# Reading an antibody interface on a Fulvivirga HTH protein

The starting design is an antibody Fv that sits against the N-terminus and helices of its target, an HTH domain-containing protein from Fulvivirga.

Target: MIIGRLLQLEDLIAEKSTGPLEELAEKMEMSIELTKAYIESLEELRDCKIDYSPEYSSFVFKTPC

Starting design: VH: QVQLQQSGPRLVRPSQTLSLTCAISGDSVSNGNSQWSWIRQSPSRGLEWLGRTFYNYGWHNYYAVSVKSRITVNPDTSRNQFTLQLNSVTPEDTALYYCARGYSGGPGEPDEYYWGQGTLVTVSS VL: QSALTQPASVSGSPGQSITISCTGTSSDFKFVDLASWYQQHPDKAPKVLLYDTSKRPSGVSSRFSGSKSGNTASLTISGLQAEDQADYHCSSIVNPKQEVFGGGTKLTVL

This is the structural model for those sequences.
């Protein structure tokens, strides 16, 4: 279900616990391509950019939104 | 026990707007763990997802590419329902229309799904 | 035409297992992620059997199982029963904003 997947993704990003894209895709049980699409959709839903941070080894919300 | 009750006219003239209502009991249309969809079924097209609405940090709508220029799905929190409007209909819009609920129960819990009974809409002059 | 290809019909005898396939057929649907499966008896609304490829909602028998390999999702019905005679539909989420359905499969229990 799309709502559950968006909430899961948001929680992982907020906790800075996604890992790299491949690890995030595995955690979400989705292909890399679908995982990218969910990140883009979450950016739109929150009007907030999401980028990968090597420092945290995670995707993070870019502030300010 | 979530229930969906569909209503609306069964005959619509070409070029008019098709409007259907799905009334909800046992859940709120604004429940952040629920999503609300319209799907139609015809012999020529089979099942066709039309769109969905959901509340998650505000209201959001997603529409199928094939109809996005003509469709609107509106939630109504005061009546606890959601509606389908499809503009400029043609006979190709003749179908059995379903509303549906999806619910995410949280970590470790199974999702819940339920479809309404369906409303047959004929587009003819 | 459907973006997902299913066989038009399948048949089996009571007690057997059968498998229904669902394969992406265009560049826009080359991967079948998060497939869902629906059972539809005549004159009834579809019922969700599986979501997210292999997960069952509450109340769905464990006789229904799902899997995915490459661009094909599969529904397997074990211990086939007369009541399983119905139409079966697959769907897939191409992206969070779009969902597509297969053409459906008629299952006959002989």
């Amino acid at each position: 279900m799309i709502i559950g997947r968006l909430l899961q993704l948001e929680d992982l990003i907020a906790e800075k616990s996604t890992g790299p894209l491949e690890e995030l895709a595995e955690k979400m049980e989705m292909s890399i391509e679908l995982t990218k699409a969910y990140i883009e959709s979450l950016e739109e839903l929150r009007d907030c950019k999401i980028d990968y941070s090597p420092e945290y080894s995670s995707f993070v919300f870019k502030t300010p939104c | 026990q979530v229930q969906l009750q569909q209503s609306g006219p069964r005959l619509v003239r070409p070029s008019q707007t098709l409007s259907l209502t799905c009334a909800i009991s046992g859940d709120s249309v604004s429940n952040g763990n629920s999503q609300w969809s319209w799907i139609r079924q015809s012999p020529s097209r089979g099942l066709e997802w039309l769109g969905r609405t959901f509340y998650n940090y505000g209201w959001h709508n997603y529409y199928a590419v094939s109809v996005k220029s003509r469709i609107t799905v509106n939630p109504d929190t005061s009546r606890n329902q959601f509606t389908l409007q499809l503009n400029s209909v043609t006979p190709e819009d003749t179908a059995l229309y379903y509303c549906a609920r999806g619910y995410s129960g949280g970590p470790g819990e199974p999702d819940e799904y339920y479809w309404g009974q369906g409303t047959l809409v004929t587009v003819s002059s | 035409q459907s973006a997902l290809t299913q066989p038009a019909s399948v048949s089996g005898s009571p007690g057997q297992s059968i498998t229904i396939s669902c394969t992406g057929t265009s560049s826009d649907f080359k991967f079948v992620d998060l497939a869902s499966w629906y059972q539809q008896h005549p004159d009834k609304a579809p019922k969700v059997l599986l979501y997210d490829t292999s997960k069952r909602p509450s109340g769905v028998s464990s006789r229904f199982s799902g899997s995915k390999s490459g661009n094909t999702a599969s529904l397997t019905i074990s211990g086939l029963q007369a009541e399983d005679q119905a139409d079966y539909h697959c769907s897939s989420i191409v992206n969070p904003k779009q969902e597509v359905f297969g053409g459906g499969t008629k299952l006959t229990v002989l």

Numbering runs sequentially along each chain and follows no antibody scheme. VH gathers around target Met1, Ile2 and Ile3, with CDR-H2 extending to Leu45 and Arg46. VL meets target Arg5 and a surface running from Met30 to Glu44.

Every structure and outcome here is computed, and none has been measured. Each variant is made from, and compared with, the best design so far, called the reference.

## VH Y113V

Q: What happens when this CDR-H3 tyrosine becomes valine?

A: The predicted loss is large. VH Tyr113 rests against target Met1, whereas the valine variant cannot be placed reliably on the target. A short, branched side chain may fail to supply the surface that a ring offers methionine.

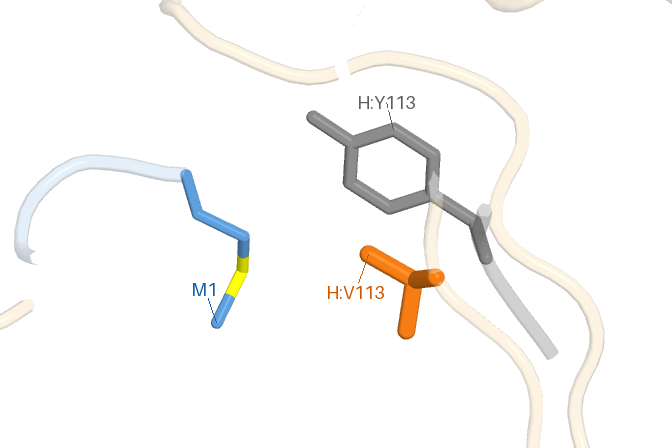
VH Y113V beside target Met1, with the old side chain in gray, the new one in orange and the target in blue. Dashes in these pictures mark polar contacts in a single prediction; the text goes by what most predictions agree on, which may be fewer bonds.

## VL N95I

Q: How does isoleucine fare in place of this CDR-L3 asparagine?

A: It is predicted to destabilize the complex severely. VL Asn95 only grazes target Leu34 and Ala37, yet the variant has no dependable binding arrangement. Such light contacts do not explain the result; perhaps asparagine helps shape the loop.

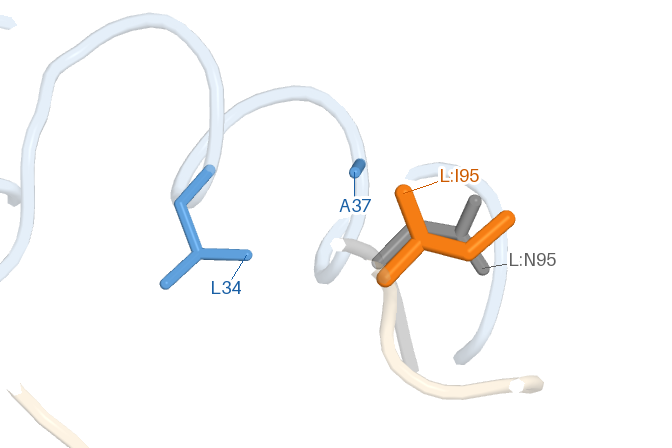
VL N95I with target Leu34 and Ala37.

## VL K97E

Q: What follows from swapping lysine for glutamate in CDR-L3?

A: The modelled interaction gets much weaker. VL Lys97 forms a salt bridge with target Glu44, and after the swap the binder's placement is uncertain. The likely cause is that two negative charges would face each other where opposite charges had paired.

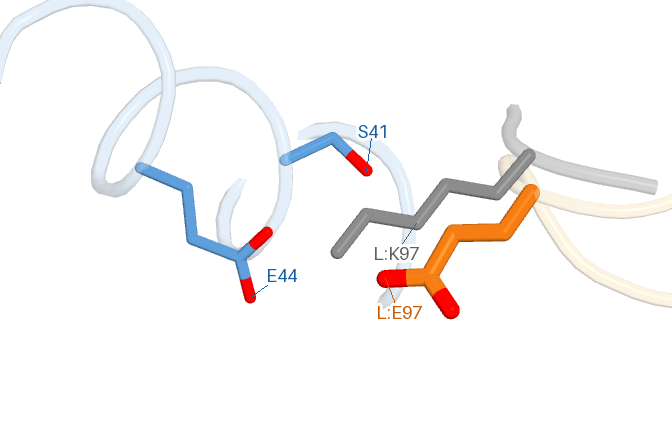
VL K97E laid onto the reference pose, with target Ser41 and Glu44.

## VH G32H

Q: Suppose this CDR-H1 glycine becomes histidine. What changes?

A: A large predicted loss follows. VH Gly32 just brushes target Ile3, and histidine leaves no trustworthy model of the complex. Glycine fits tight spaces and unusual backbone angles, either of which might matter here.

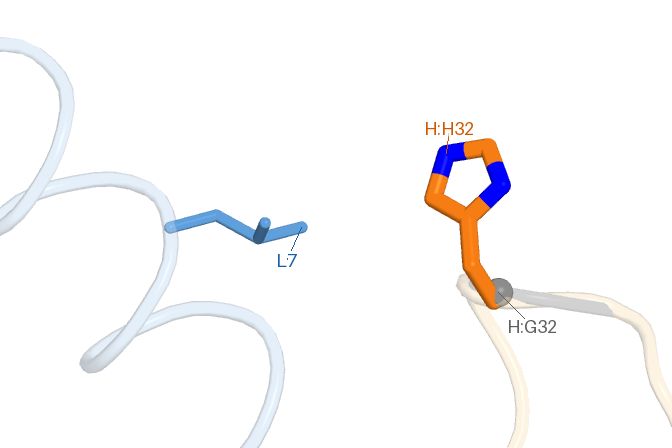
VH G32H overlaid on the reference pose, with target Leu7.

## VH N33Y

Q: What about tyrosine for the neighboring CDR-H1 asparagine?

A: This brings a predicted gain. VH Asn33 makes only glancing contact with target Met1, Ile3 and Leu7, while Tyr33 settles against Leu7. The larger side chain plausibly reaches a hydrophobic patch of helix that asparagine hardly covers. This variant becomes the reference.

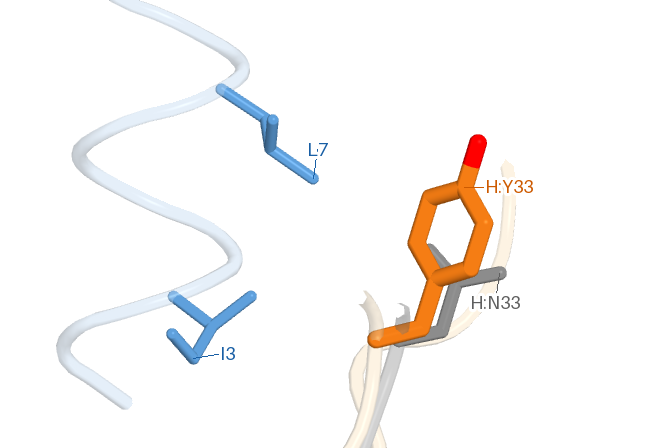
VH N33Y near target Ile3 and Leu7.

## VH H60R

Q: How does arginine compare with histidine at this CDR-H2 position?

A: The modelled interaction becomes far weaker. VH His60 lies against target Leu45; Arg60 keeps that contact and adds a hydrogen bond to the leucine's backbone. These contacts do not account for the loss, and they show that an extra hydrogen bond need not improve a design.

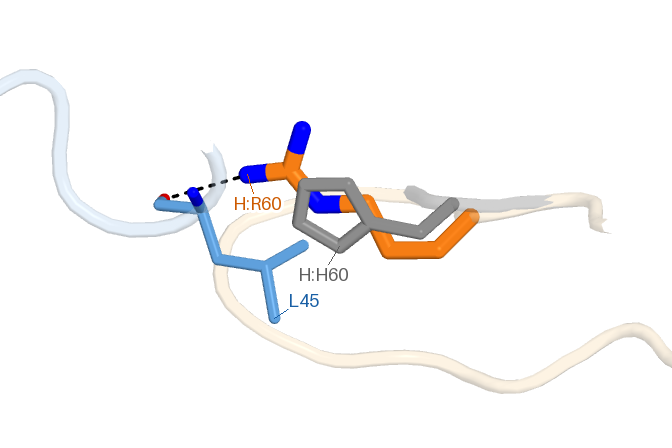
VH H60R beside target Leu45.

## VL K55I

Q: What does replacing this CDR-L2 lysine with isoleucine do?

A: It is predicted to destabilize the complex greatly. VL Lys55 sits near target Arg5, so removing its like charge might seem helpful, but the variant finds no convincing placement. That contact offers no explanation. Lysine may serve the surrounding charge balance or the loop itself.

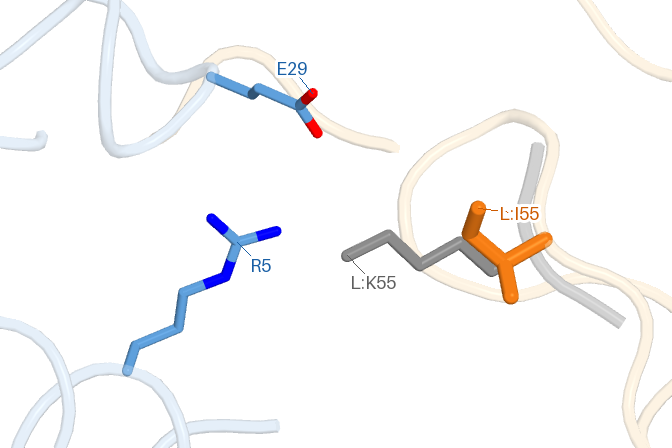
VL K55I laid onto the reference pose, with target Arg5 and Glu29.

## VH Q35E

Q: Glutamine and glutamate have nearly the same shape. Does exchanging them in CDR-H1 matter?

A: Yes, the mutation is predicted to stabilize the complex. In the reference, VH Gln35 contacts target Met1. Glu35 touches both Met1 and Ile3 and hydrogen bonds to the backbone of Ile2 and Ile3. These target residues begin a helix, where exposed backbone NH groups probably favor a negative charge.

Nearby, VH Arg52 gains contact with target Ile2, and VH Phe54 with Ile2 and Leu6. The reference now carries VH N33Y/Q35E.

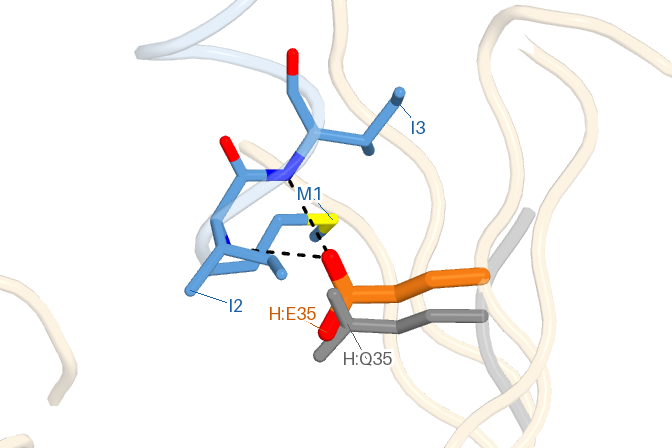
VH Q35E with target Met1, Ile2 and Ile3.

## VH Y113H

Q: Back in CDR-H3, what if the tyrosine becomes histidine?

A: The modelled interaction is essentially unchanged. VH His113 lies against target Met1 as tyrosine does. Taken with the valine result, this suggests that a flat ring matters more than the hydroxyl. The reference keeps tyrosine.

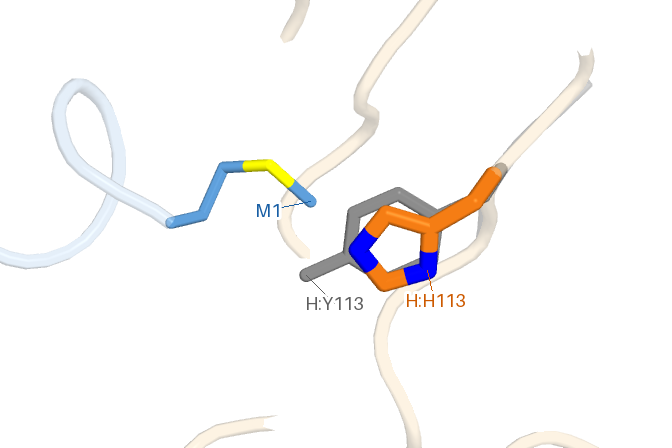
VH Y113H beside target Met1.

## VH Y103V

Q: How does a different CDR-H3 tyrosine respond to becoming valine?

A: There is no clear predicted gain or loss. VH Tyr103 and Val103 both merely skim target Met1, so this ring seems to contribute little. Elsewhere some contacts trade off: VH Ser104 gains a hydrogen bond to the target Gly4 backbone, for example, while VH Phe54 loses target Leu6. The mutation is not kept.

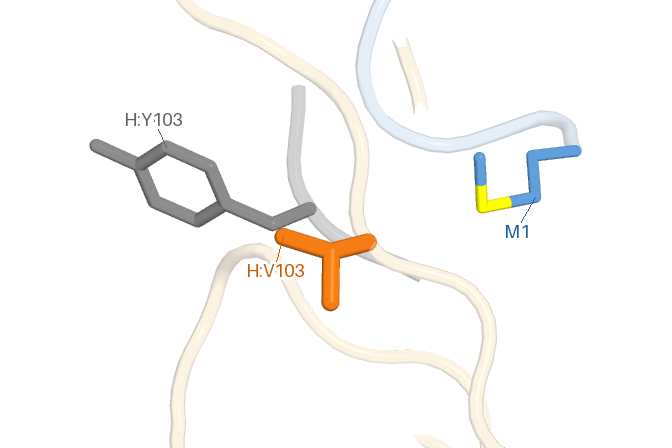
VH Y103V near target Met1.

## VL P96W

Q: What comes of putting tryptophan in place of this CDR-L3 proline?

A: The result is a large predicted loss. VL Pro96 nestles against target Ala37, Tyr38 and Ser41. Tryptophan retains these partners, reaches Ile2 and Leu45, and hydrogen bonds to Ser41. However, VH Phe54 loses target Leu6 and Leu45, and VH Tyr62 loses target Ile2. The bulky ring appears to win its contacts at the expense of VH.

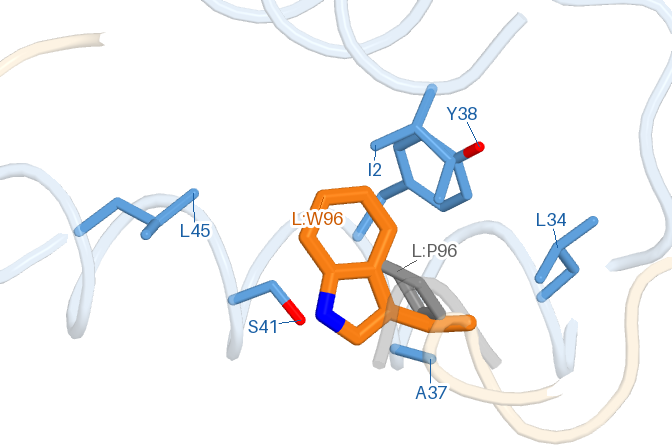
VL P96W among target Ile2, Leu34, Ala37, Tyr38, Ser41 and Leu45.

## VH E35F

Q: What if the CDR-H1 glutamate gives way to phenylalanine?

A: The modelled interaction weakens sharply. VH Phe35 still touches target Met1 and Ile3, but cannot make glutamate's hydrogen bonds to the Ile2 and Ile3 backbone. VH Phe54 and Tyr62 also lose contacts, and new backbone hydrogen bonds from VH Ser104 and Asp111 do not compensate. This supports the idea that capping the target helix is what counts here.

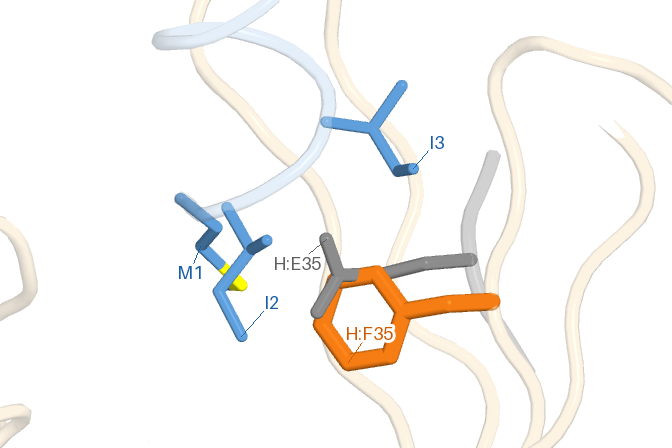
VH E35F with target Met1, Ile2 and Ile3.

## VL D52W

Q: How does tryptophan do in place of this CDR-L2 aspartate?

A: It is predicted to destabilize the complex strongly. VL Asp52 forms a salt bridge with target Arg5, and the variant yields no reliable bound structure. Losing the charge pair is a likely cause, though added bulk may contribute.

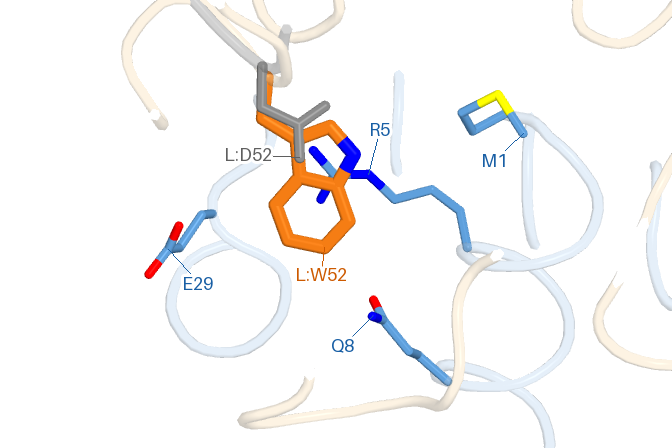
VL D52W with target Met1, Arg5, Gln8 and Glu29.

## VL D52R

Q: And arginine at the same position?

A: Again the predicted loss is large. The salt bridge to target Arg5 disappears, and VL Arg52 scarcely reaches target Met1 and Leu6. The binder shifts, losing VH contacts with target Ile2 and Ile3. Both replacements point to a need for negative charge opposite Arg5.

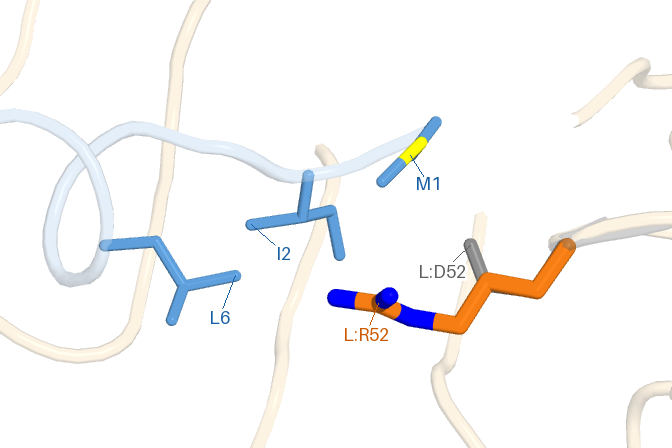
VL D52R with target Met1, Ile2 and Leu6, the reference binder laid onto the new pose.

## VH R52L

Q: Turning to VH, what happens when this CDR-H2 arginine becomes leucine?

A: The modelled interaction gets far weaker. VH Arg52 leans on target Ile2, but Leu52 holds no consistent target contact. The binder moves: VH Glu35 and Tyr113 pick up target Ile2, while Glu35 loses its packing with Ile3 and VH Phe54 loses Ile2 and Leu6. Leucine is hydrophobic like its would-be partner, but may be too short.

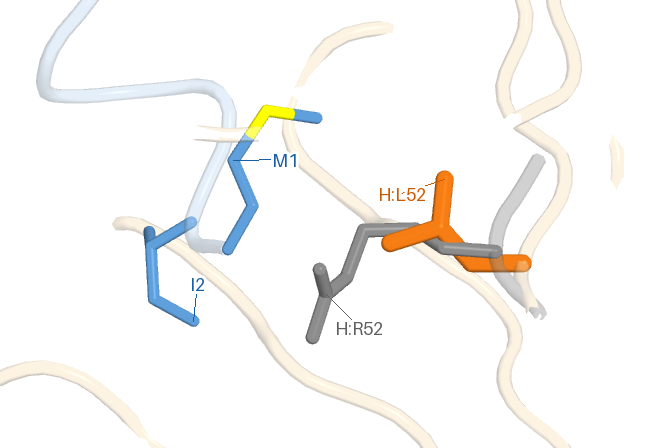
VH R52L near target Met1 and Ile2.

## VH R52Y

Q: What does tyrosine do there?

A: It too gives a large predicted loss. VH Tyr52 preserves the contact with target Ile2, but VH Phe54 loses Ile2 and Leu6, and framework residue VH Tyr62 loses Ile2. Reach alone therefore seems insufficient. Arginine's flexible chain may fit while leaving its aromatic neighbors in place.

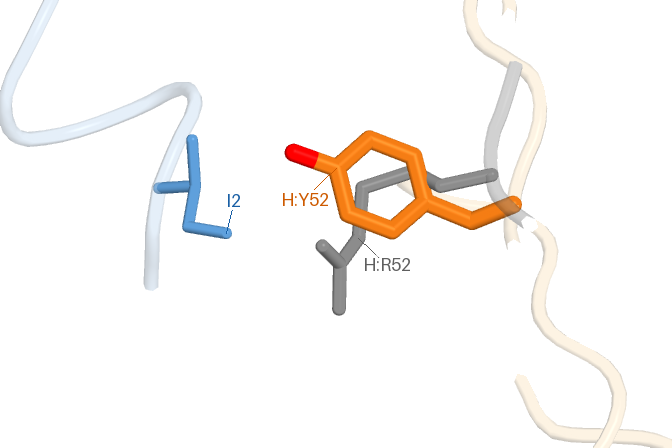
VH R52Y beside target Ile2.

## VH Y33R

Q: How does arginine compare with the tyrosine now in CDR-H1?

A: The modelled interaction gets stronger, and this variant becomes the reference. VH Arg33 lies against target Leu7, as Tyr33 does, presumably using its long hydrocarbon stem. Elsewhere, VL Lys55 is no longer close to the like charge of target Arg5. Reach could explain why both residues improve on asparagine, but the contacts do not settle why arginine leads.

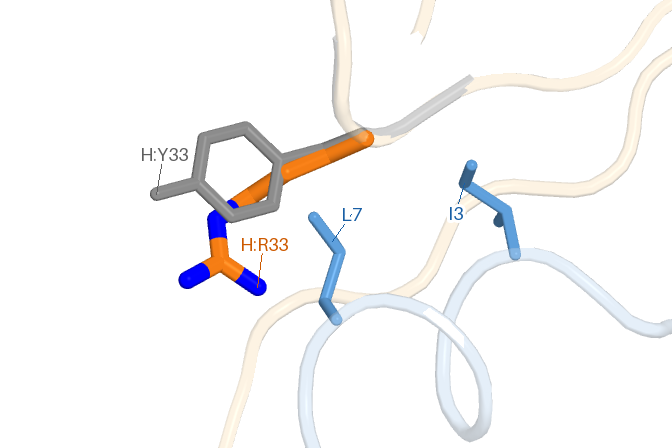
VH Y33R near target Ile3 and Leu7.

## VH N33R/Q35E

The best design overall carries VH N33R/Q35E, with VL unchanged. It shows a large predicted gain over the start, and its interface is modelled with confidence.

Final design: VH: QVQLQQSGPRLVRPSQTLSLTCAISGDSVSNGRSEWSWIRQSPSRGLEWLGRTFYNYGWHNYYAVSVKSRITVNPDTSRNQFTLQLNSVTPEDTALYYCARGYSGGPGEPDEYYWGQGTLVTVSS VL: QSALTQPASVSGSPGQSITISCTGTSSDFKFVDLASWYQQHPDKAPKVLLYDTSKRPSGVSSRFSGSKSGNTASLTISGLQAEDQADYHCSSIVNPKQEVFGGGTKLTVL

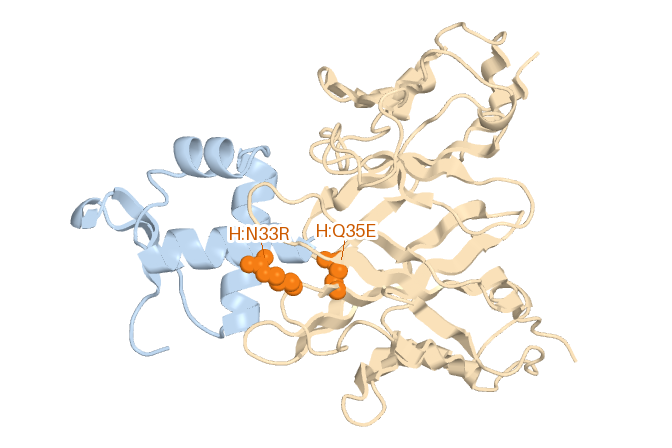
The whole final complex, with the target in pale blue, the binder in pale orange and the VH N33R/Q35E side chains as orange spheres.

## What this target wants from a binder

At the target's N-terminal helix, the predictions favor glutamate at VH 35 to accept backbone hydrogen bonds from Ile2 and Ile3. They also favor a long side chain at VH 33 to reach target Leu7, with arginine the best tried. Against target Met1, either tyrosine or histidine serves at VH 113. VH Arg52, Phe54, His60 and Tyr62 together cover target Ile2, Leu6 and Leu45, and appear best kept as a group.

On VL, the predictions favor complementary charges, with Asp52 facing target Arg5 and Lys97 facing target Glu44, and a compact Pro96 against target Ala37, Tyr38 and Ser41.

They disfavor breaking those salt bridges, trading the helix cap for a hydrophobic ring, or adding bulk that costs neighbors their contacts. Caution also extends to VH Gly32, VL Asn95 and VL Lys55: each looks dispensable from its contacts, yet the one replacement tried at each brings a large predicted loss.